Client: The surface in question is one face of a small, mostly helical protein, where stretches of helix and the loops between them put oily, polar and charged side chains side by side. The protein is a transcriptional regulator with an XRE-family HTH domain, from Planctomycetota, and the binder is a nanobody of 118 residues. I want to know which mutations improve the fit.
Target sequence: MKQVDVKAKFGQRLRDIRNQMGWSQEHLAAVVGLDRSYVGGVERGERNISIENICKLAEALEINPAVLFEQWGT
Starting nanobody sequence: QVQLQESGGGLVQPGGSLRLSCAASGSISSDNMLGWYRQVPGKERELVATITAYGRLYFADSARGRFTISRGNAKNTVYLQMNNLKPEDTAVYYCWSWNRITLSPATWGQGTQVTVSS

Structure prediction before any mutation:
Amino acid sequence: MKQVDVKAKFGQRLRDIRNQMGWSQEHLAAVVGLDRSYVGGVERGERNISIENICKLAEALEINPAVLFEQWGT
Amino acid sequence: QVQLQESGGGLVQPGGSLRLSCAASGSISSDNMLGWYRQVPGKERELVATITAYGRLYFADSARGRFTISRGNAKNTVYLQMNNLKPEDTAVYYCWSWNRITLSPATWGQGTQVTVSS
């Protein structure tokens, strides 16, 4: 339960980007090749996502992985 | 700044085909994803098809195998070819664009009605 804040910040950033582009969790999961429940858990801050899965998300969104770590102050 | 306008909707019989076009008012960056959503009154918009900035294609299960999506040569146009149409495909179809660099909210067209009825 210690790293909740960091996981919540990452999850919120991912959710914000996904919502801005208009994709559902289900569509993002299908594109990345991850389970929808896993993607949902990451967005809710319930999962400690691996570096490999972070890079898979970035590749699916066609963004630089660093973008997923920006704007955590809100 | 960039505005999207759909065309090509209409009334068609089950089993028929339609080709939707979406024209941008200006140049769309090669960093934009493009796609189509549809909405039935009283329901939320649902994704139909996406063509990414890198050219990857994604389809909703309801569209896979019947619909194709392509980008025009001038990069200002996206097309949705809809084949073997069914009554459940009846909806307002929206063109959609999102820029992977700016991350601004997606741009949406005004919509074009597709009605599949005998």

Consultant: Both the structures and the outcomes discussed here are computed by a prediction model; no experiment has checked them. Numbers simply count along each chain as shown, so the nanobody's do not follow an antibody numbering scheme.

On the target, helices contribute Arg13, Ile17, Gln20, Met21, His27, Val31, Glu59, Ala60, Leu61 and Val67, while loops contribute Gly22, Trp23, Glu62 and Ile63. In the starting model, the nanobody's CDR2 gathers around target Glu59 and Glu62: Thr52 and Arg56 use their side chains, Ala53 and Tyr54 their backbones. CDR3 lies along target Ile17, Gln20 and Met21, with Arg100 reaching the backbone of Glu62. CDR1 adds Met33, and framework residues Tyr37 and Leu47 touch target Gly22 and His27.

Client: Start with CDR1. What does p.Met33Phe do?

Consultant: Predicted affinity rises sharply, so this variant becomes the parent sequence. Met33 of the nanobody sits against target Met21, Leu61 and Glu62. Phe33 keeps all three neighbours and adds target Trp23. The likely reason is that a flat aromatic ring suits a pocket lined by oily side chains and a tryptophan.

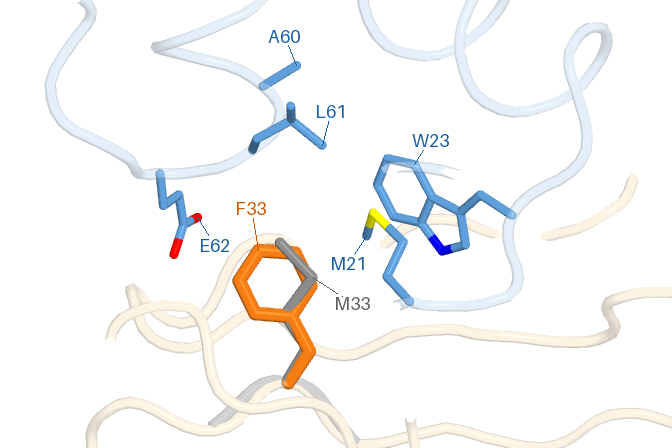
Close-up of p.Met33Phe, with the old side chain in gray, the new one in orange and target residues Met21, Trp23, Ala60, Leu61 and Glu62 in blue. Here and below, any dashes link polar atoms that lie close in one sampled model; the text follows the consensus of the predictions, so the two can differ.

Client: Next is a pair, p.Leu34Met+p.Thr52Ser, one mutation in CDR1 and one in CDR2.

Consultant: The variant ranks better than the parent sequence and replaces it. Position 34 has no lasting contact with the target before or after. At position 52, serine keeps threonine's hydrogen bond to target Glu62 but gives up the packing against it. Elsewhere, the nanobody's Tyr58 now rests on target His27 and Ala30, while Phe33 loses Met21. These mixed changes do not clearly explain the gain, and the pair does not show which mutation matters.

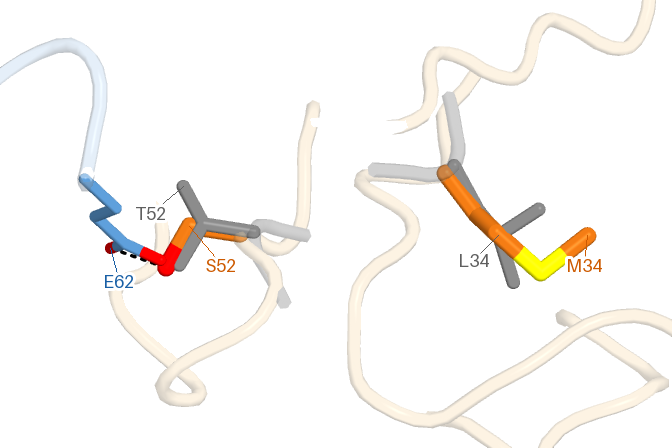
Close-up of p.Leu34Met+p.Thr52Ser near target residue Glu62.

Client: Position 50, at the start of CDR2, is a threonine. What about p.Thr50Tyr?

Consultant: Predicted binding is stronger again, and the variant is carried forward as the parent sequence. Thr50 makes no steady contact with the target. Tyr50 packs against target Trp23 and His27 and hydrogen-bonds to His27. There is a cost nearby: Phe33 loses Leu61, and Tyr58 loses Ala30 and Val31 while keeping His27. The gain probably comes from a large aromatic side chain that also carries a polar group, next to a tryptophan and a histidine.

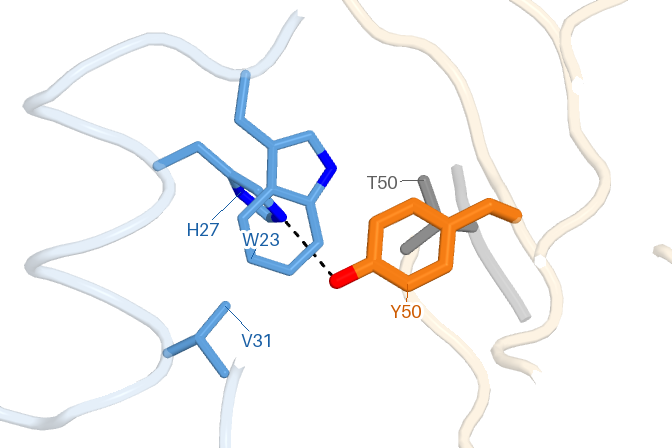
Close-up of p.Thr50Tyr beside target residues Trp23, His27 and Val31.

Client: Now CDR3, with p.Arg100Ile+p.Leu103Val. Both side chains become branched and oily.

Consultant: This one is expected to be a weaker binder, so the parent sequence stays. Arg100 uses its side chain to hydrogen-bond to the backbone of target Glu62 and also packs on that residue; Ile100 keeps only the packing. Leu103 has just loose contacts with the target, whereas Val103 settles on Ile17 and Val67. Several other oily contacts appear too, yet they do not make up the difference. Losing arginine's hydrogen bond is a plausible cause, though the two mutations are not separated.

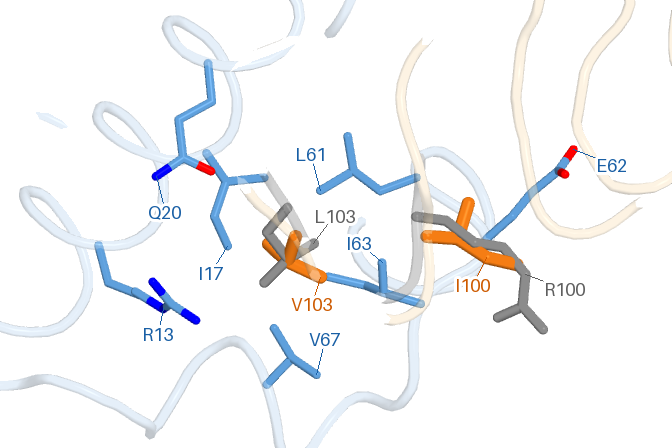
Close-up of p.Arg100Ile+p.Leu103Val among target residues Arg13, Ile17, Gln20, Leu61, Glu62, Ile63 and Val67.

Client: And the same two positions with p.Arg100Trp+p.Leu103Lys?

Consultant: The predicted effect is strongly negative, and the parent sequence is kept. Trp100 leaves target Glu62 and lies on Arg13, Ile17, Ile63 and Val67 instead. Lys103 only grazes target Gln20, and the nanobody's Pro105 loses its packing on that same glutamine. Again the arginine's hydrogen bond is gone, and lysine brings a positive charge to a region that already holds target Arg13. Either could contribute; the pair cannot say how much.

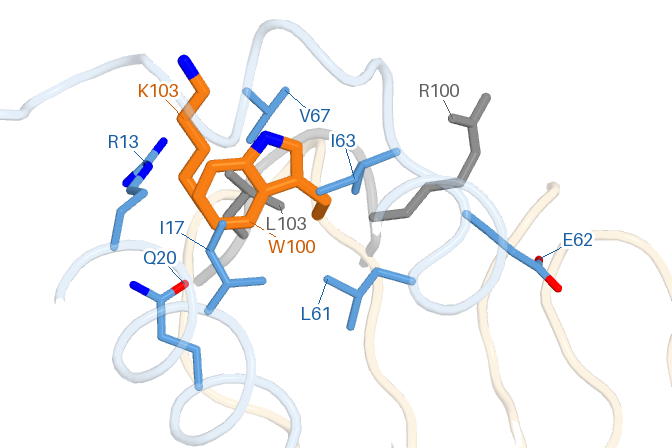
Close-up of p.Arg100Trp+p.Leu103Lys among target residues Arg13, Ile17, Gln20, Leu61, Glu62, Ile63 and Val67.

Client: Arg56 in CDR2 faces acidic residues. What happens with p.Arg56Asn, which removes the charge?

Consultant: The predicted affinity hardly moves, and the parent sequence remains in place. In that parent, Arg56 forms a salt bridge with target Glu62, packs on it, and hydrogen-bonds to the backbone of target Ala60. Asn56 keeps one link, a hydrogen bond to Glu62. Perhaps that polar contact is enough here, or the salt bridge is worth little; the contacts do not decide between them.

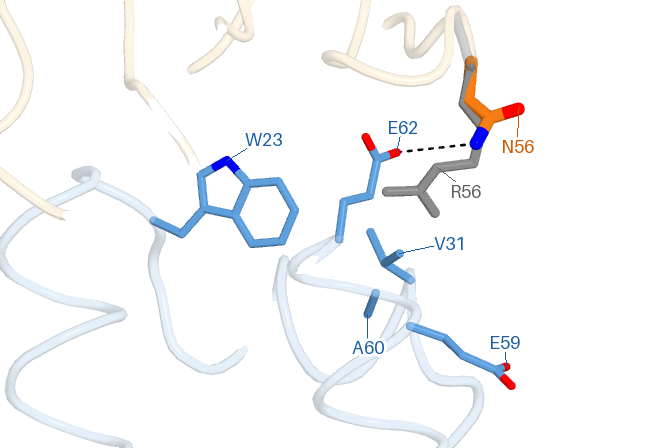
Close-up of p.Arg56Asn near target residues Trp23, Val31, Glu59, Ala60 and Glu62.

Client: Then p.Tyr50Thr+p.Tyr54Arg, which puts the original threonine back at 50 and a positive charge at 54.

Consultant: It ranks worse than the parent sequence, which is retained. Thr50 again has no steady contact, so the packing on target Trp23 and His27 and the hydrogen bond to His27 disappear. Arg54 does what Tyr54 did: its backbone hydrogen-bonds to target Glu62 and its side chain packs there. The contacts therefore point to the loss at position 50, but the variant does not isolate it.

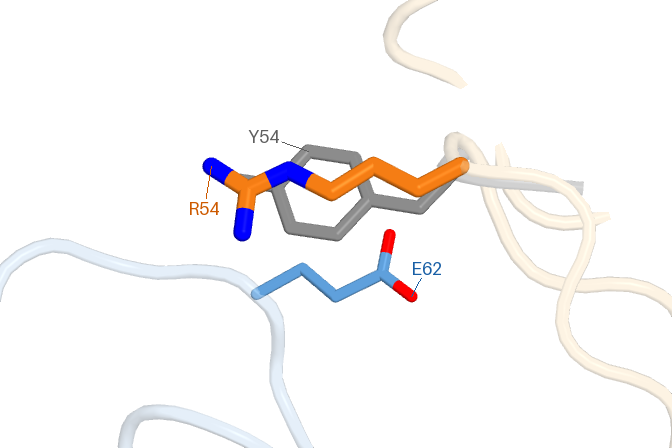
Close-up of the p.Tyr54Arg part of p.Tyr50Thr+p.Tyr54Arg, near target residue Glu62.

Client: Next, p.Tyr58Lys+p.Trp96Leu, which takes one aromatic out of CDR2 and another out of CDR3.

Consultant: Predicted binding is far weaker, and the parent sequence is unchanged. Tyr58 packs on target His27, and the Trp96 side chain hydrogen-bonds to the backbone of target Met21. In the variant, the model cannot place either new side chain with any certainty. Losing two aromatic anchors at once is a reasonable explanation, but their shares cannot be told apart here.

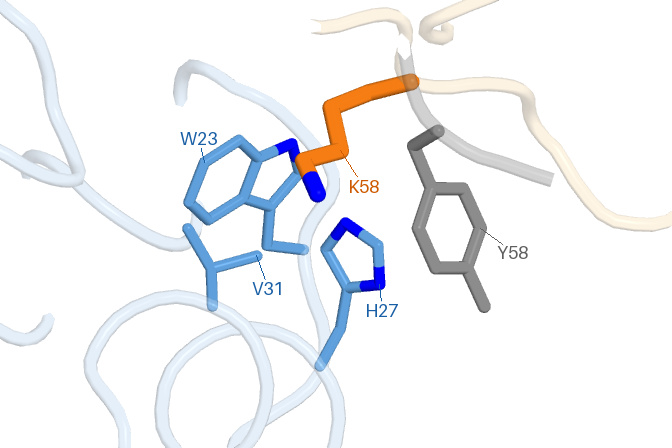
Close-up of the p.Tyr58Lys part of p.Tyr58Lys+p.Trp96Leu, near target residues Trp23, His27 and Val31.

Client: Leu103 had only loose contacts. Does a larger ring help, as in p.Leu103Phe?

Consultant: The predicted effect is negative, so the variant is not adopted. Leu103 brushes target Arg13, Gln20, Ile63 and Val67, while Phe103 packs firmly on Ile63 and Val67. The nanobody's Arg56 also gains a hydrogen bond to the backbone of target Glu59. Against that, Pro105 loses target Gln20. The larger ring may disturb the neighbouring part of CDR3, but the contact list alone does not account for the drop.

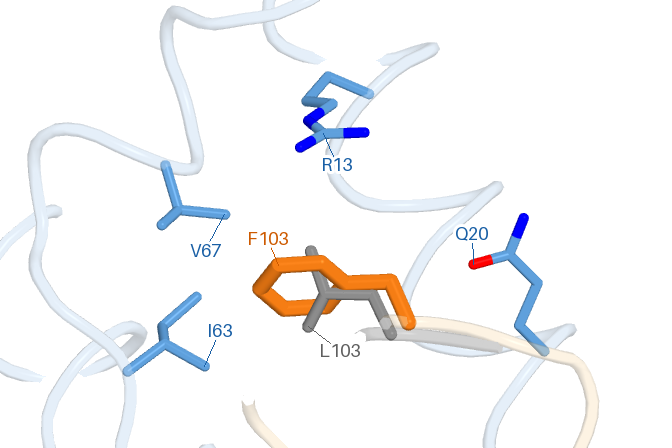
Close-up of p.Leu103Phe near target residues Arg13, Gln20, Ile63 and Val67.

Client: Back to CDR2 with p.Tyr54His, a smaller ring.

Consultant: There is no meaningful change in predicted affinity, and the parent sequence stands. His54 repeats both contacts of Tyr54, a backbone hydrogen bond to target Glu62 and side-chain packing on the same residue. Since the backbone makes the hydrogen bond, it can survive a change of side chain, which probably explains the tolerance.

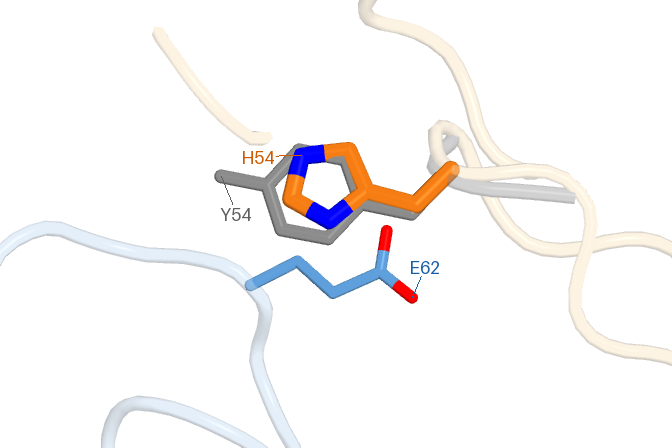
Close-up of p.Tyr54His near target residue Glu62.

Client: What if Phe33 becomes polar, p.Phe33Gln?

Consultant: This variant is expected to be a much weaker binder, and the parent sequence keeps its phenylalanine. Phe33 packs on target Trp23 and Glu62. Gln33 stays close to Met21, Trp23, Leu61 and Glu62 without settling on any of them, and Pro105 loses target Gln20. A polar, non-aromatic side chain is likely a poor match for this largely oily pocket.

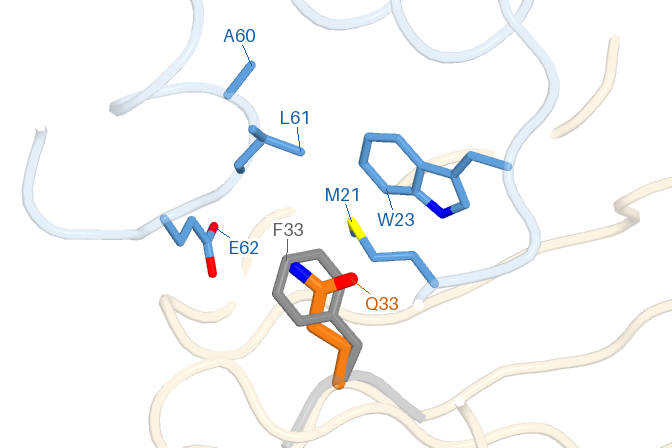
Close-up of p.Phe33Gln near target residues Met21, Trp23, Ala60, Leu61 and Glu62.

Client: And removing the side chain at 58 altogether, p.Tyr58Gly?

Consultant: Predicted affinity falls, and the parent sequence is kept. Tyr58 packs on target His27, while Gly58 has no side chain to do so and makes no steady contact. The nanobody's Trp96 gains packing on target Met21, which does not compensate. The simplest inference is that the ring's contact with the histidine is worth having.

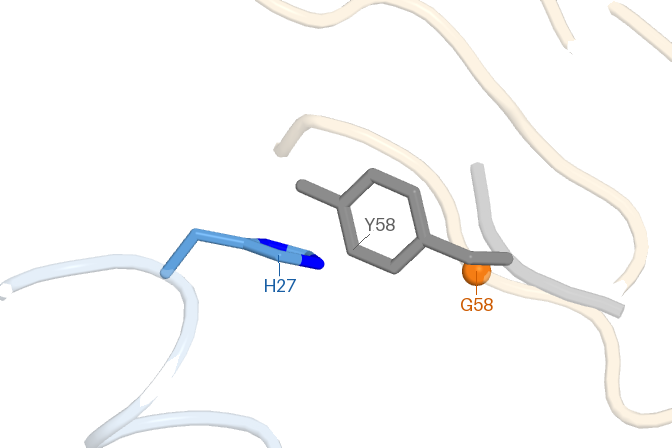
Close-up of p.Tyr58Gly near target residue His27.

Client: Ala53 is tiny. Would p.Ala53Leu fill more space?

Consultant: It ranks far worse than the parent sequence, which stays as it is. The backbone of Ala53 hydrogen-bonds to target Glu62; with Leu53 that bond is lost and only a glancing contact remains. The damage spreads: Tyr54 loses its own backbone hydrogen bond to Glu62, and Tyr50 loses both its contacts with target His27. New contacts from Phe33, Arg56 and Trp96 do not rescue it. The added bulk probably pushes this stretch of CDR2 away from the glutamate.

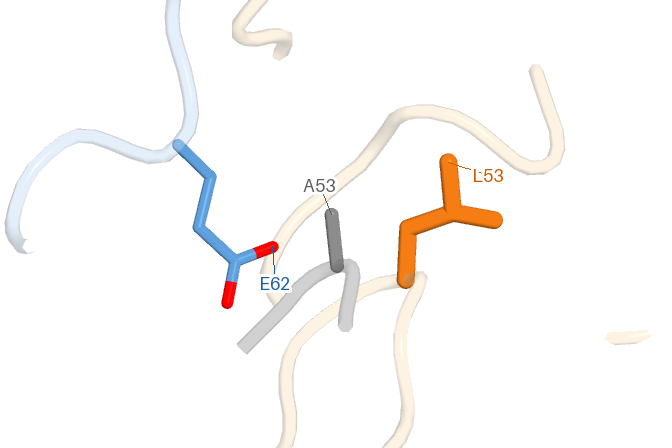
Close-up of p.Ala53Leu near target residue Glu62.

Client: Take p.Trp96Leu alone, then, without any change at 58.

Consultant: Even by itself, this mutation makes predicted binding far weaker, and the parent sequence holds. Leu96 packs on target Met21 but cannot replace the tryptophan's side-chain hydrogen bond to that residue's backbone. Neighbours shift as well: Phe33 loses Glu62, Pro105 loses Gln20, and Tyr37 trades the backbone of Gly22 for that of Met21. Leucine's oily surface seems no substitute for an aromatic that can also hydrogen-bond.

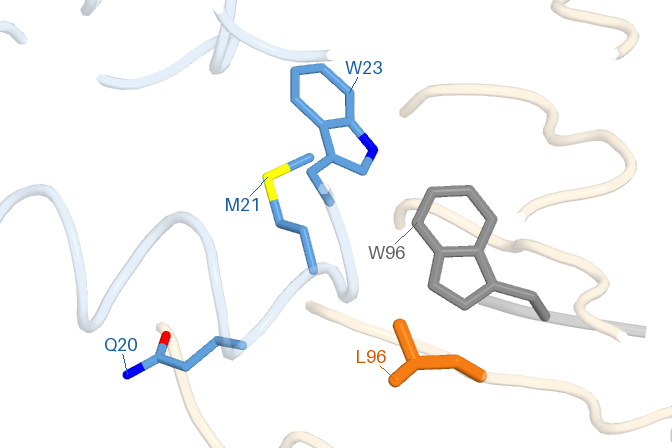
Close-up of p.Trp96Leu near target residues Gln20, Met21 and Trp23.

Client: Now p.Ala53Tyr+p.Leu103Arg, a large ring in CDR2 and a positive charge in CDR3.

Consultant: The predicted effect is strongly negative, and the parent sequence is not replaced. Tyr53 does retain the backbone hydrogen bond to target Glu62. Arg103 forms a salt bridge with target Glu70 and packs on Val67, but it also sits close to the like charge of Arg13. Bulk at 53 and charge repulsion at 103 are both possible causes, and the variant leaves them tangled.

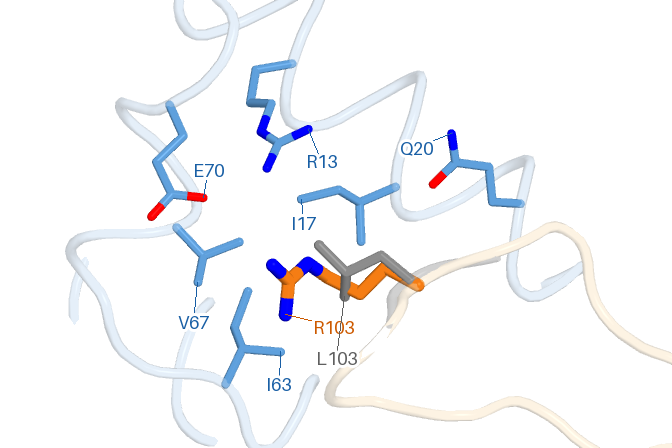
Close-up of the p.Leu103Arg part of p.Ala53Tyr+p.Leu103Arg, near target residues Arg13, Ile17, Gln20, Ile63, Val67 and Glu70.

Client: How about p.Tyr58Phe, which only strips the hydroxyl from the ring?

Consultant: Predicted affinity is essentially level with the parent sequence, which is left unchanged. Phe58 packs on target His27 just as Tyr58 does, and Arg56 picks up a hydrogen bond to the backbone of target Glu59. The ring appears to matter here more than its hydroxyl.

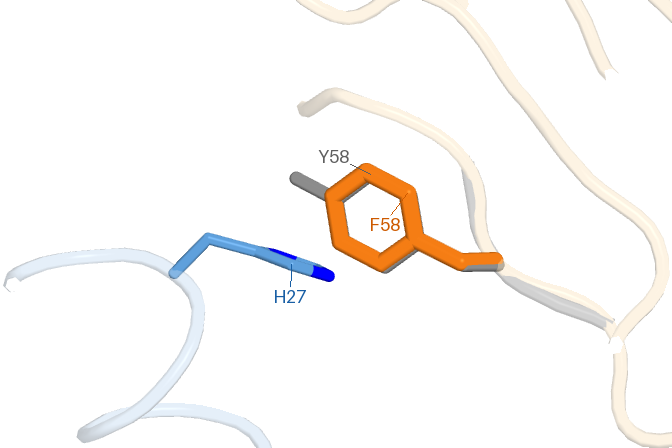
Close-up of p.Tyr58Phe near target residue His27.

Client: And p.Tyr50Val, a small oily side chain at 50?

Consultant: This variant is predicted to bind more weakly, so the parent sequence stays. Val50 makes no steady contact, which gives up the packing on target Trp23 and His27 and the hydrogen bond to His27. Tyr58 moves from His27 to Val31, while Phe33 and Trp96 each gain a contact. Valine is probably too short to do the tyrosine's work, and here no second mutation clouds the comparison.

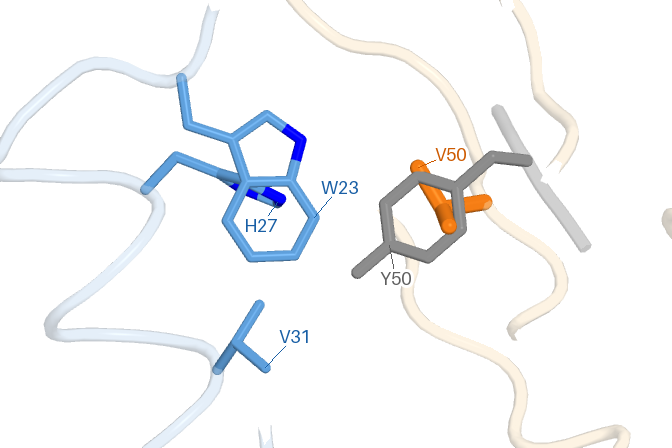
Close-up of p.Tyr50Val near target residues Trp23, His27 and Val31.

Client: So which sequence comes out on top?

Consultant: The best is the parent sequence reached with p.Thr50Tyr. It carries p.Met33Phe+p.Leu34Met+p.Thr50Tyr+p.Thr52Ser relative to the start, and its predicted affinity is far higher than the starting sequence's.
Final nanobody sequence: QVQLQESGGGLVQPGGSLRLSCAASGSISSDNFMGWYRQVPGKERELVAYISAYGRLYFADSARGRFTISRGNAKNTVYLQMNNLKPEDTAVYYCWSWNRITLSPATWGQGTQVTVSS

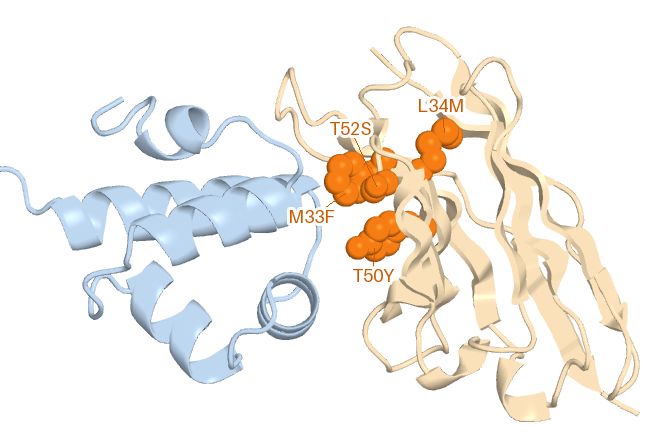
The whole final complex, with the target in pale blue, the nanobody in pale orange and the side chains that differ from the start as orange spheres.

Client: What does this target want from a binder?

Consultant: The predictions favor aromatic side chains around target Trp23, His27 and Met21. Position 33 favors phenylalanine over methionine, and glutamine is much worse. Position 50 favors tyrosine, which can both pack and hydrogen-bond; valine is too little, and threonine fares worse in both comparisons, though one also changes position 54. Position 58 wants a ring, with tyrosine and phenylalanine about equal and glycine worse. Position 96 wants its tryptophan, since leucine alone is costly.

Around target Glu62, the predictions favor a small residue at 53, where leucine is harmful and tyrosine is suspect. Position 54 accepts histidine, and position 56 accepts asparagine in place of arginine. Serine at 52 keeps a hydrogen bond to the glutamate, but its benefit is not separated from that of methionine at 34. Arginine at 100 looks worth keeping for its hydrogen bond to the backbone of Glu62, although both replacements were tested alongside changes at 103.

At 103, the safest choice is the original leucine. Phenylalanine is worse on its own, while valine, lysine and arginine appear only in weaker pairs. Added positive charge near target Arg13 is best avoided, with the caution that no variant tests it alone. More broadly, extra contacts do not guarantee a better prediction: several variants gain them and still rank worse.